The target is a DICT domain-containing protein from Actinomycetota.

Target sequence: MRQASKSLLLEVSRHLERQAMSSTSSAVVLATFQNPRHLTPATVDRYSSLAAQAAFVGALGADMPAEPATGVRGATLEQGDPVLGEWDVAVIGPHFAGALVSRDLGDDGPDHDRRFSYVLTHDRTLAVQVACALMARV

Starting nanobody (both chains are numbered sequentially): EVQLVESGGGQVETGGSLRLSCQASGSISNFFSVAWFRQRPGKEREFVATIRIFLNSPTYGSSVKGRFTISRDNAKSTVYLQMNSLKPEDTAVYYCYAERGVRRSWGQGTQVTVSS

Predicted starting complex, target first:
Amino acid sequence: MRQASKSLLLEVSRHLERQAMSSTSSAVVLATFQNPRHLTPATVDRYSSLAAQAAFVGALGADMPAEPATGVRGATLEQGDPVLGEWDVAVIGPHFAGALVSRDLGDDGPDHDRRFSYVLTHDRTLAVQVACALMARV
Amino acid sequence: EVQLVESGGGQVETGGSLRLSCQASGSISNFFSVAWFRQRPGKEREFVATIRIFLNSPTYGSSVKGRFTISRDNAKSTVYLQMNSLKPEDTAVYYCYAERGVRRSWGQGTQVTVSS
Repeated sequence: MRQASKSLLLEVSRHLERQAMSSTSSAVVLATFQNPRHLTPATVDRYSSLAAQAAFVGALGADMPAEPATGVRGATLEQGDPVLGEWDVAVIGPHFAGALVSRDLGDDGPDHDRRFSYVLTHDRTLAVQVACALMARV
Repeated sequence: EVQLVESGGGQVETGGSLRLSCQASGSISNFFSVAWFRQRPGKEREFVATIRIFLNSPTYGSSVKGRFTISRDNAKSTVYLQMNSLKPEDTAVYYCYAERGVRRSWGQGTQVTVSS
């Protein structure tokens, strides 16, 4: 089981998002947010830009608005859903596939030092399985 | 289509232990998640425990945390629920549930009865 700080996973997630911006306008982006407070104005702006370029951008989480950013499809995760509390990012395009799947380990440390268990994959079959599971919730 | 077969249910006294097994008809290595739910008499089906297969990361319902342990064995295509310190309130039909991509599958359930 791999672990990383939140700060490292932020850079990984942004790397995946940038692949959707730079590689194709036909990409599908799906993300889960651990908490609605993570939809900061900066994140909303970033996801609006993704939605302007990608074929589809979905955002999932507890108490998720139907359109959390311009062009982004929101979906609320129900209590008991295994994805609830995860921080996942899946990007699927013609020439790129990748997924980050992560979960908070529940420590009390400062936000940037919080530890997450995670898997990062560029295996298209696995990334598509993640994207399909998230899309089924949208 | 994935089939799920639960086993390991039965009768046990309060304070006892049981281990439930959920065997899948194929490899679980690329499953999104496998979970246990239960339906107590007169109640709706409720979440017990889940394991995100990629993360090998368990999550538990509040009523079972500390007493139940979910685990996986990819080689045997099996997920287990170890139930310790059982209480009469744990009496229920326990169901295995799995997600793989867009597919969602339920087992038929196994009865657990905890006597006083």

All structures and binding effects here are computed predictions, and none has been measured.

For the binder in complex with the target, R52K/F54G is predicted to be strongly affinity-enhancing. Both positions are in CDR2. Lysine keeps the arginine's salt bridge to target E86 and now lies against target V101 instead of P82. F54 rested on the target's helical L126 and V130, whereas glycine only grazes L126 and Q129. The binder shifts, giving up some contacts around target G80, P82 and V83, while its F37 reaches target P82 and its L55 gains target V119 and L126. Removing the ring may let the loop settle closer, though neither substitution is tested alone. This design becomes the template.

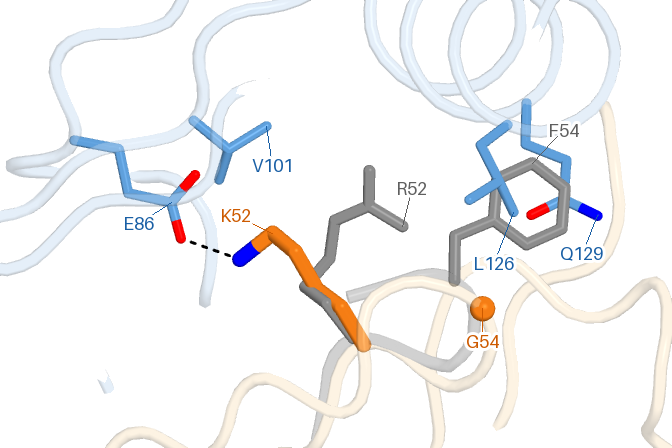
R52K/F54G near target E86, V101, L126 and Q129, with the old binder laid onto the new pose, old side chains in gray, new ones in orange and target residues in blue. In every panel, a dashed line is a polar contact in that particular model; the text goes by what most predictions agree on, which may be fewer bonds.

When G54D/R104F is introduced, the modelled complex is much weaker. The variant cannot be placed reliably, so its contacts are unknown. Phenylalanine in CDR3 would remove a like-charge pairing with target R137, but aspartate puts a charge beside the hydrophobic target L126. Either could be responsible, and the template stays.

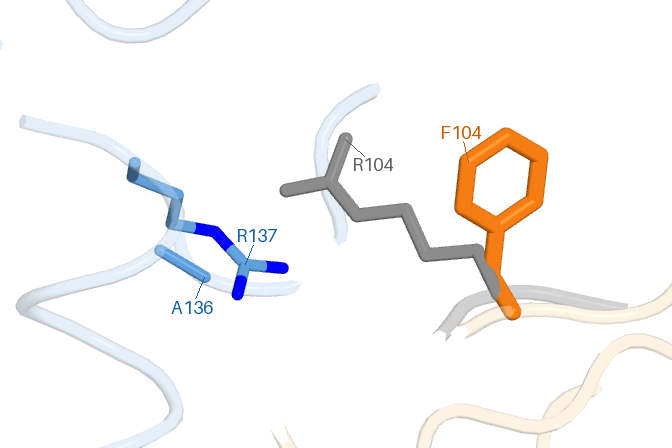
R104F laid onto the earlier pose, near target A136 and R137.

Predicted binding after T50F/K52I is much weaker, again with no dependable pose. In the template, binder T50 sits against target P82, where a ring may be too large. Isoleucine at 52 cannot form the salt bridge to target E86, another plausible cost. Both are dropped.

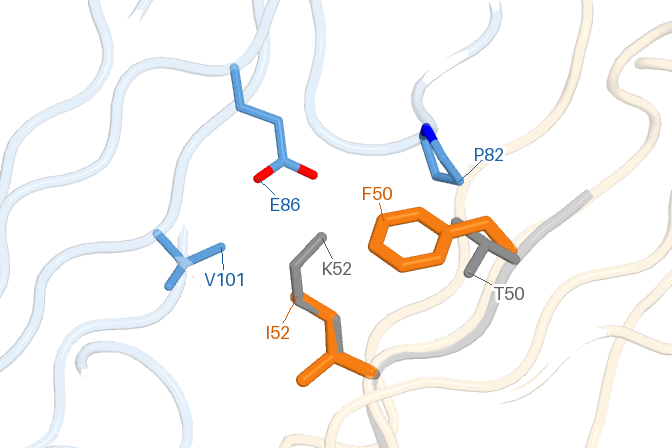
T50F/K52I laid onto the earlier pose, near target P82, E86 and V101.

Compared with the template, F32G/T59W produces far looser computed binding. F32 in CDR1 covers V130 and A133 on the target helix, and glycine keeps no lasting contact. Tryptophan in CDR2 leans on target R103 just as threonine did, and binder E99 ends up near the like-charged target D81. Uncovering the hydrophobic helix face seems the likeliest cause, though the pair is not separated. The template is unchanged.

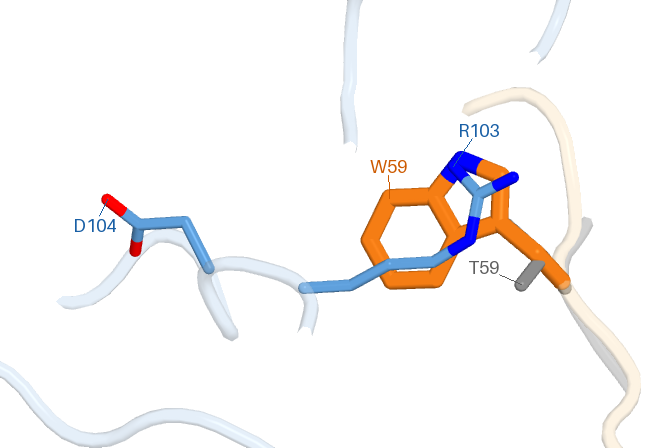
T59W beside target R103 and D104.

The next design carries F32L, and the predicted outcome is a steep decline. No reliable pose emerges, so it is discarded. Leucine is still hydrophobic, which suggests that target V130 and A133 need the reach or flat face of an aromatic ring.

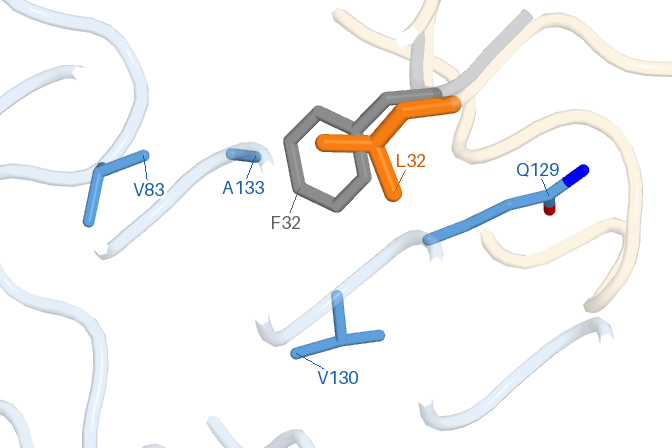
F32L among target V83, Q129, V130 and A133.

F31A is modelled as an affinity-reducing substitution. This CDR1 phenylalanine only brushes target Q129. Alanine has no steady contact, and binder F32 picks up Q129 instead. The contacts hardly explain the loss, so perhaps a larger residue at 31 supports the loop. The template keeps F31.

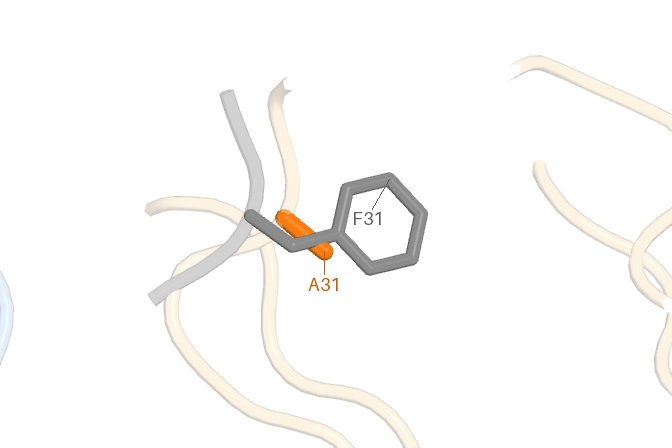
F31A, with no target residue close enough to be drawn.

With F32V/L55Q, the complex is expected to be far weaker. It has no trustworthy pose and is set aside. Valine removes the ring whose replacement was already costly in F32L. Glutamine brings a polar amide to the patch of target V101, V119 and L126 that binder L55 occupies, but its share of the loss is unknown.

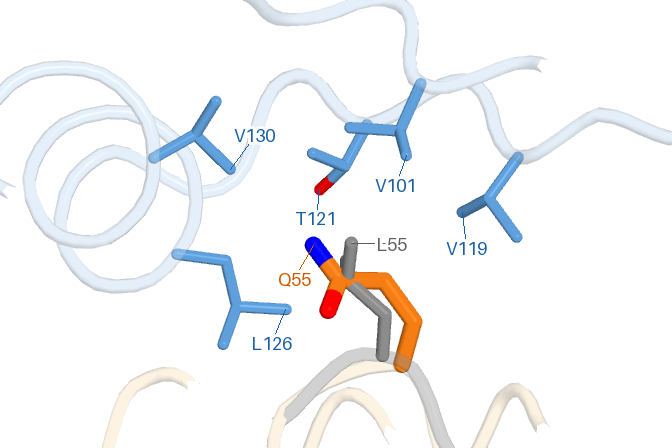
L55Q laid onto the earlier pose, among target V101, V119, T121, L126 and V130.

Computed binding after G54I is much weaker. Isoleucine makes only glancing contact with target V119, L126 and V130. The binder shifts and its L55 loses target L126. Binder F47 gains target G80, and hydrogen bonds form from binder S57 to target R103 and from the binder's G101 backbone to target Q129, yet these do not compensate. A branched side chain at 54 probably keeps CDR2 from seating closely, so glycine stays.

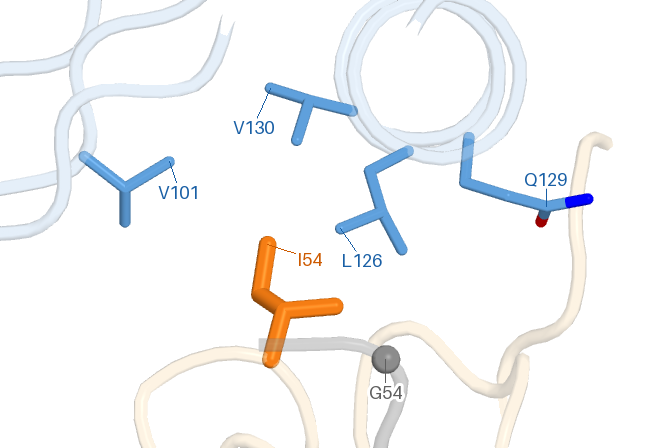
G54I near target V101, L126, Q129 and V130.

Against the template, F31W/G54D gives much looser predicted binding, with no convincing pose. Both original residues lie at the edge of target Q129, and G54 also skims target L126. A second poor design containing aspartate fits a need for glycine at 54, although the bulky tryptophan could contribute. Neither is kept.

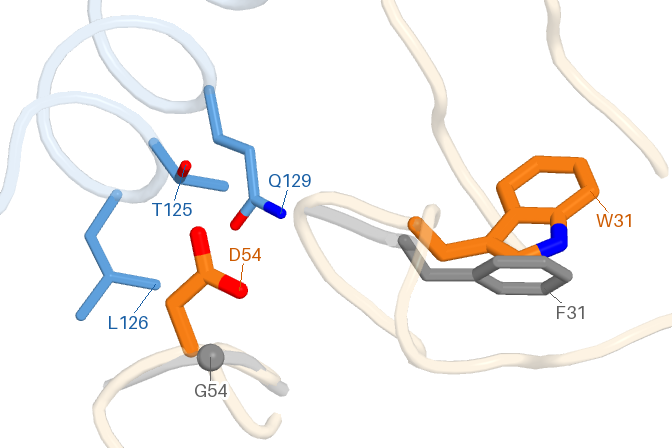
F31W/G54D laid onto the earlier pose, near target T125, L126 and Q129.

S57F is made in CDR2, and the predicted result is an improvement. Serine scarcely reaches target M1 and V119. Phenylalanine lies against both, and also against V101, S102, S117 and Y118 on the target's strands. The ring appears to cover a surface that serine left open, extending the hydrophobic patch beside binder L55. This becomes the new template.

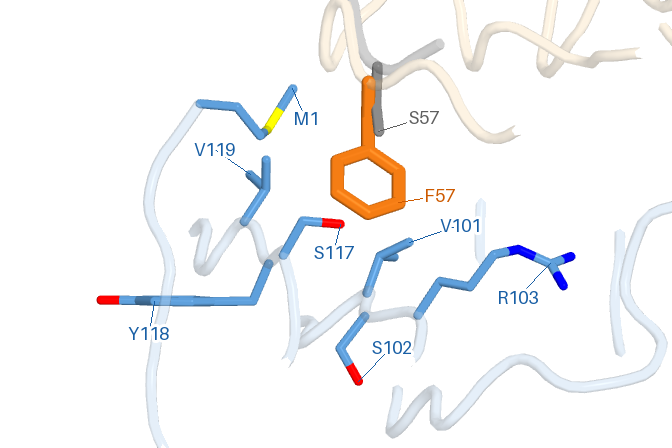
S57F among target M1, V101, S102, R103, S117, Y118 and V119.

The G54L/F57L variant is computed to be strongly affinity-reducing, and its placement is uncertain. Leucine at 54 adds bulk beside target L126, as isoleucine did, while leucine at 57 removes the ring from the target's strands. Both could hurt, and the template stands.

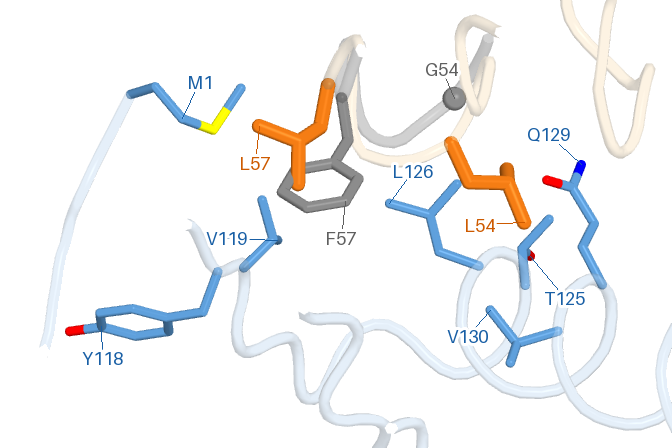
G54L/F57L laid onto the earlier pose, near target M1, Y118, V119, L126, Q129 and V130.

When T50L/F57N is introduced, the predicted complex is far weaker. The pose moves, and leucine meets target P82 as threonine did. Asparagine loses all the ring's strand contacts and only grazes target M1. That loss is the more evident explanation, though T50L is not tested separately. The design is not carried forward.

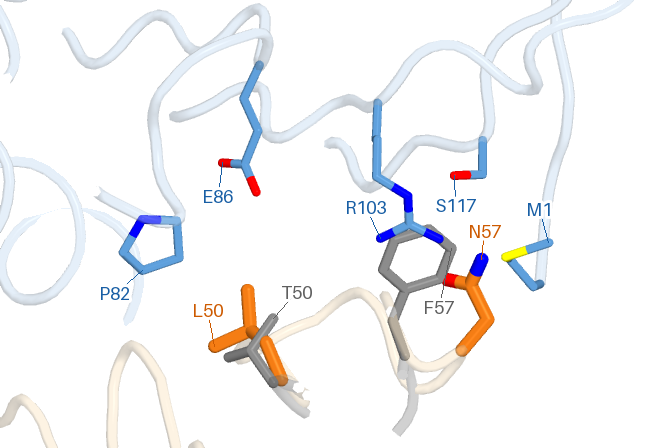
T50L/F57N near target M1, P82, E86, R103 and S117, with the old binder laid onto the new pose.

Modelled binding after V102L is about the same. In CDR3, the longer leucine turns a marginal touch on the target's helical A136 into a fuller contact. That small patch apparently adds little, and the template retains valine.

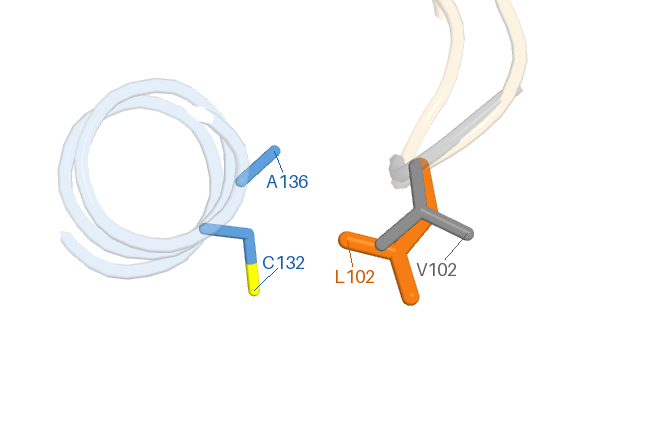
V102L beside target C132 and A136.

Relative to the template, L55S produces much looser predicted binding, and no credible pose is found. Binder L55 nestles among target V101, V119, T121 and L126, between the strands and the helix. A small polar serine would leave this largely hydrophobic site unfilled. The single substitution points to L55 as an anchor, and leucine stays.

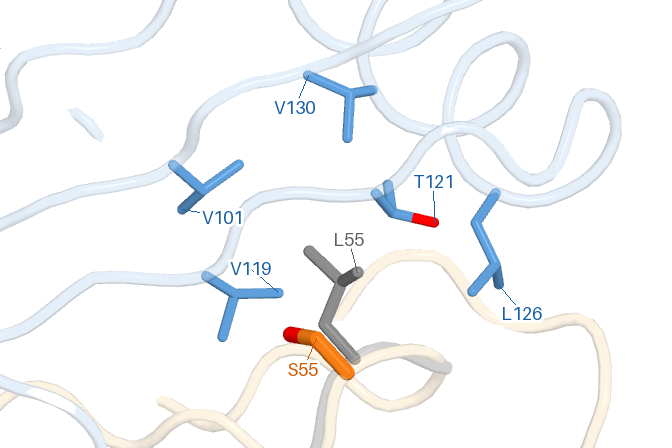
L55S laid onto the earlier pose, among target V101, V119, T121, L126 and V130.

Another design carries N30D in CDR1, and the computed outcome is a large decline. Asparagine only skims target Q129, and the aspartate variant cannot be placed with confidence. So slight a contact does not explain the result, though the new charge or a change in loop shape might. N30 is retained.

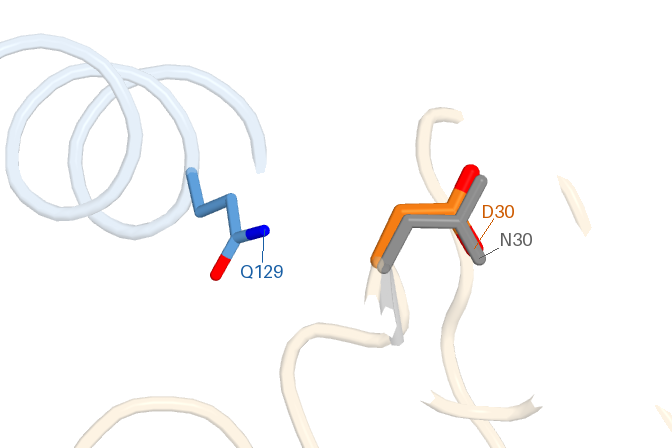
N30D laid onto the earlier pose, near target Q129.

F31L/F32Y is predicted to be affinity-enhancing. Leucine gives up the faint contact with target Q129, while tyrosine keeps an aromatic ring on target Q129, V130 and A133. Elsewhere, binder A35 meets target P82 as binder T50 leaves it, and framework residues F37 and F47 gain target G80 and R103, respectively. The benefit may come from this adjusted fit, and it cannot be assigned to either substitution. Both enter the template.

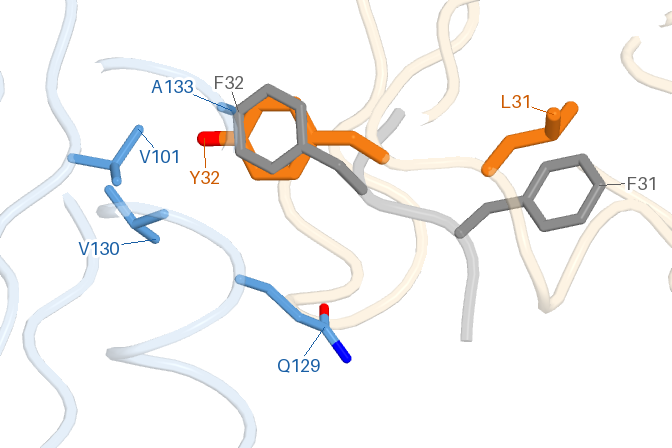
F31L/F32Y near target V101, Q129, V130 and A133.

When Y97P is introduced, the modelled complex is weaker. Y97, at the base of CDR3, rests on target P82, and proline makes no lasting contact. Binder A35, F37 and K65 also lose target P82, G80 and L105, respectively, although binder V102 gains target R137. Losing the ring and constraining the backbone probably loosen the hold on the target's loop around P82. The template keeps tyrosine.

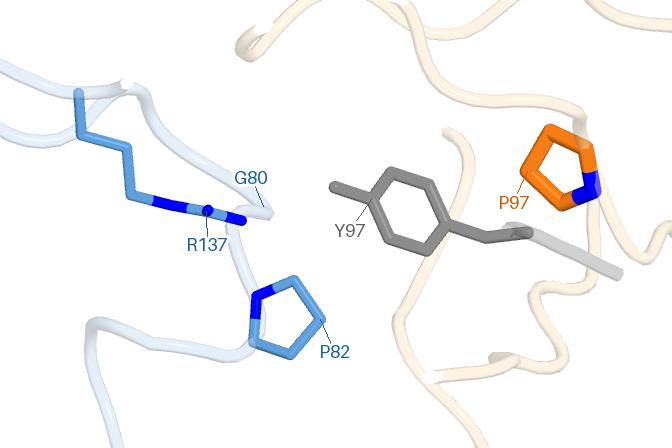
Y97P near target G80, P82 and R137.

The best design overall is F31L/F32Y/R52K/F54G/S57F, with a confidently modelled interface and far better predicted binding than the starting nanobody.

Final sequence: EVQLVESGGGQVETGGSLRLSCQASGSISNLYSVAWFRQRPGKEREFVATIKIGLNFPTYGSSVKGRFTISRDNAKSTVYLQMNSLKPEDTAVYYCYAERGVRRSWGQGTQVTVSS

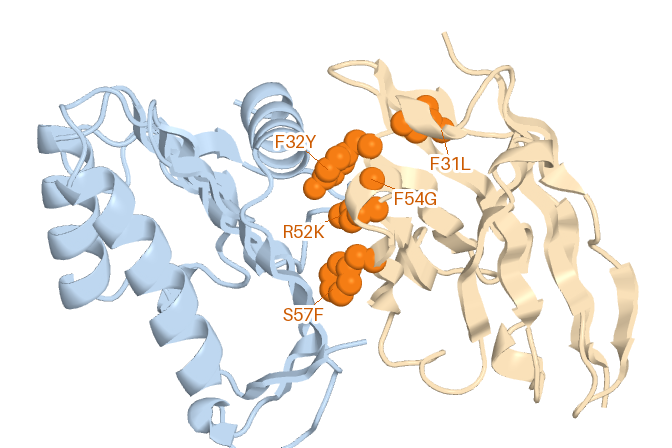
The whole final complex, with the target in pale blue, the binder in pale orange and side chains that differ from the start as orange spheres.

For this target, the predictions favor hydrophobic coverage of the strands and the neighboring helix. That means leucine at binder position 55 among target V101, V119, T121 and L126, phenylalanine at 57 across the strands, and an aromatic ring at 32 over target V130 and A133. Glycine is favored at 54, probably because it lets CDR2 sit close. The target's loop around P82 is held by binder Y97, helped by A35, F37 and F47.

Modelled salt bridges join binder K52, K65, E99 and R104 to target E86, D107, R137 and D81, respectively, though none is tested on its own. The predictions argue against a nonaromatic residue at binder position 32, bulk at 54, small or polar residues at 55 and 57, aspartate at 30, alanine at 31 and proline at 97. Enlarging binder V102 to leucine brings no expected gain.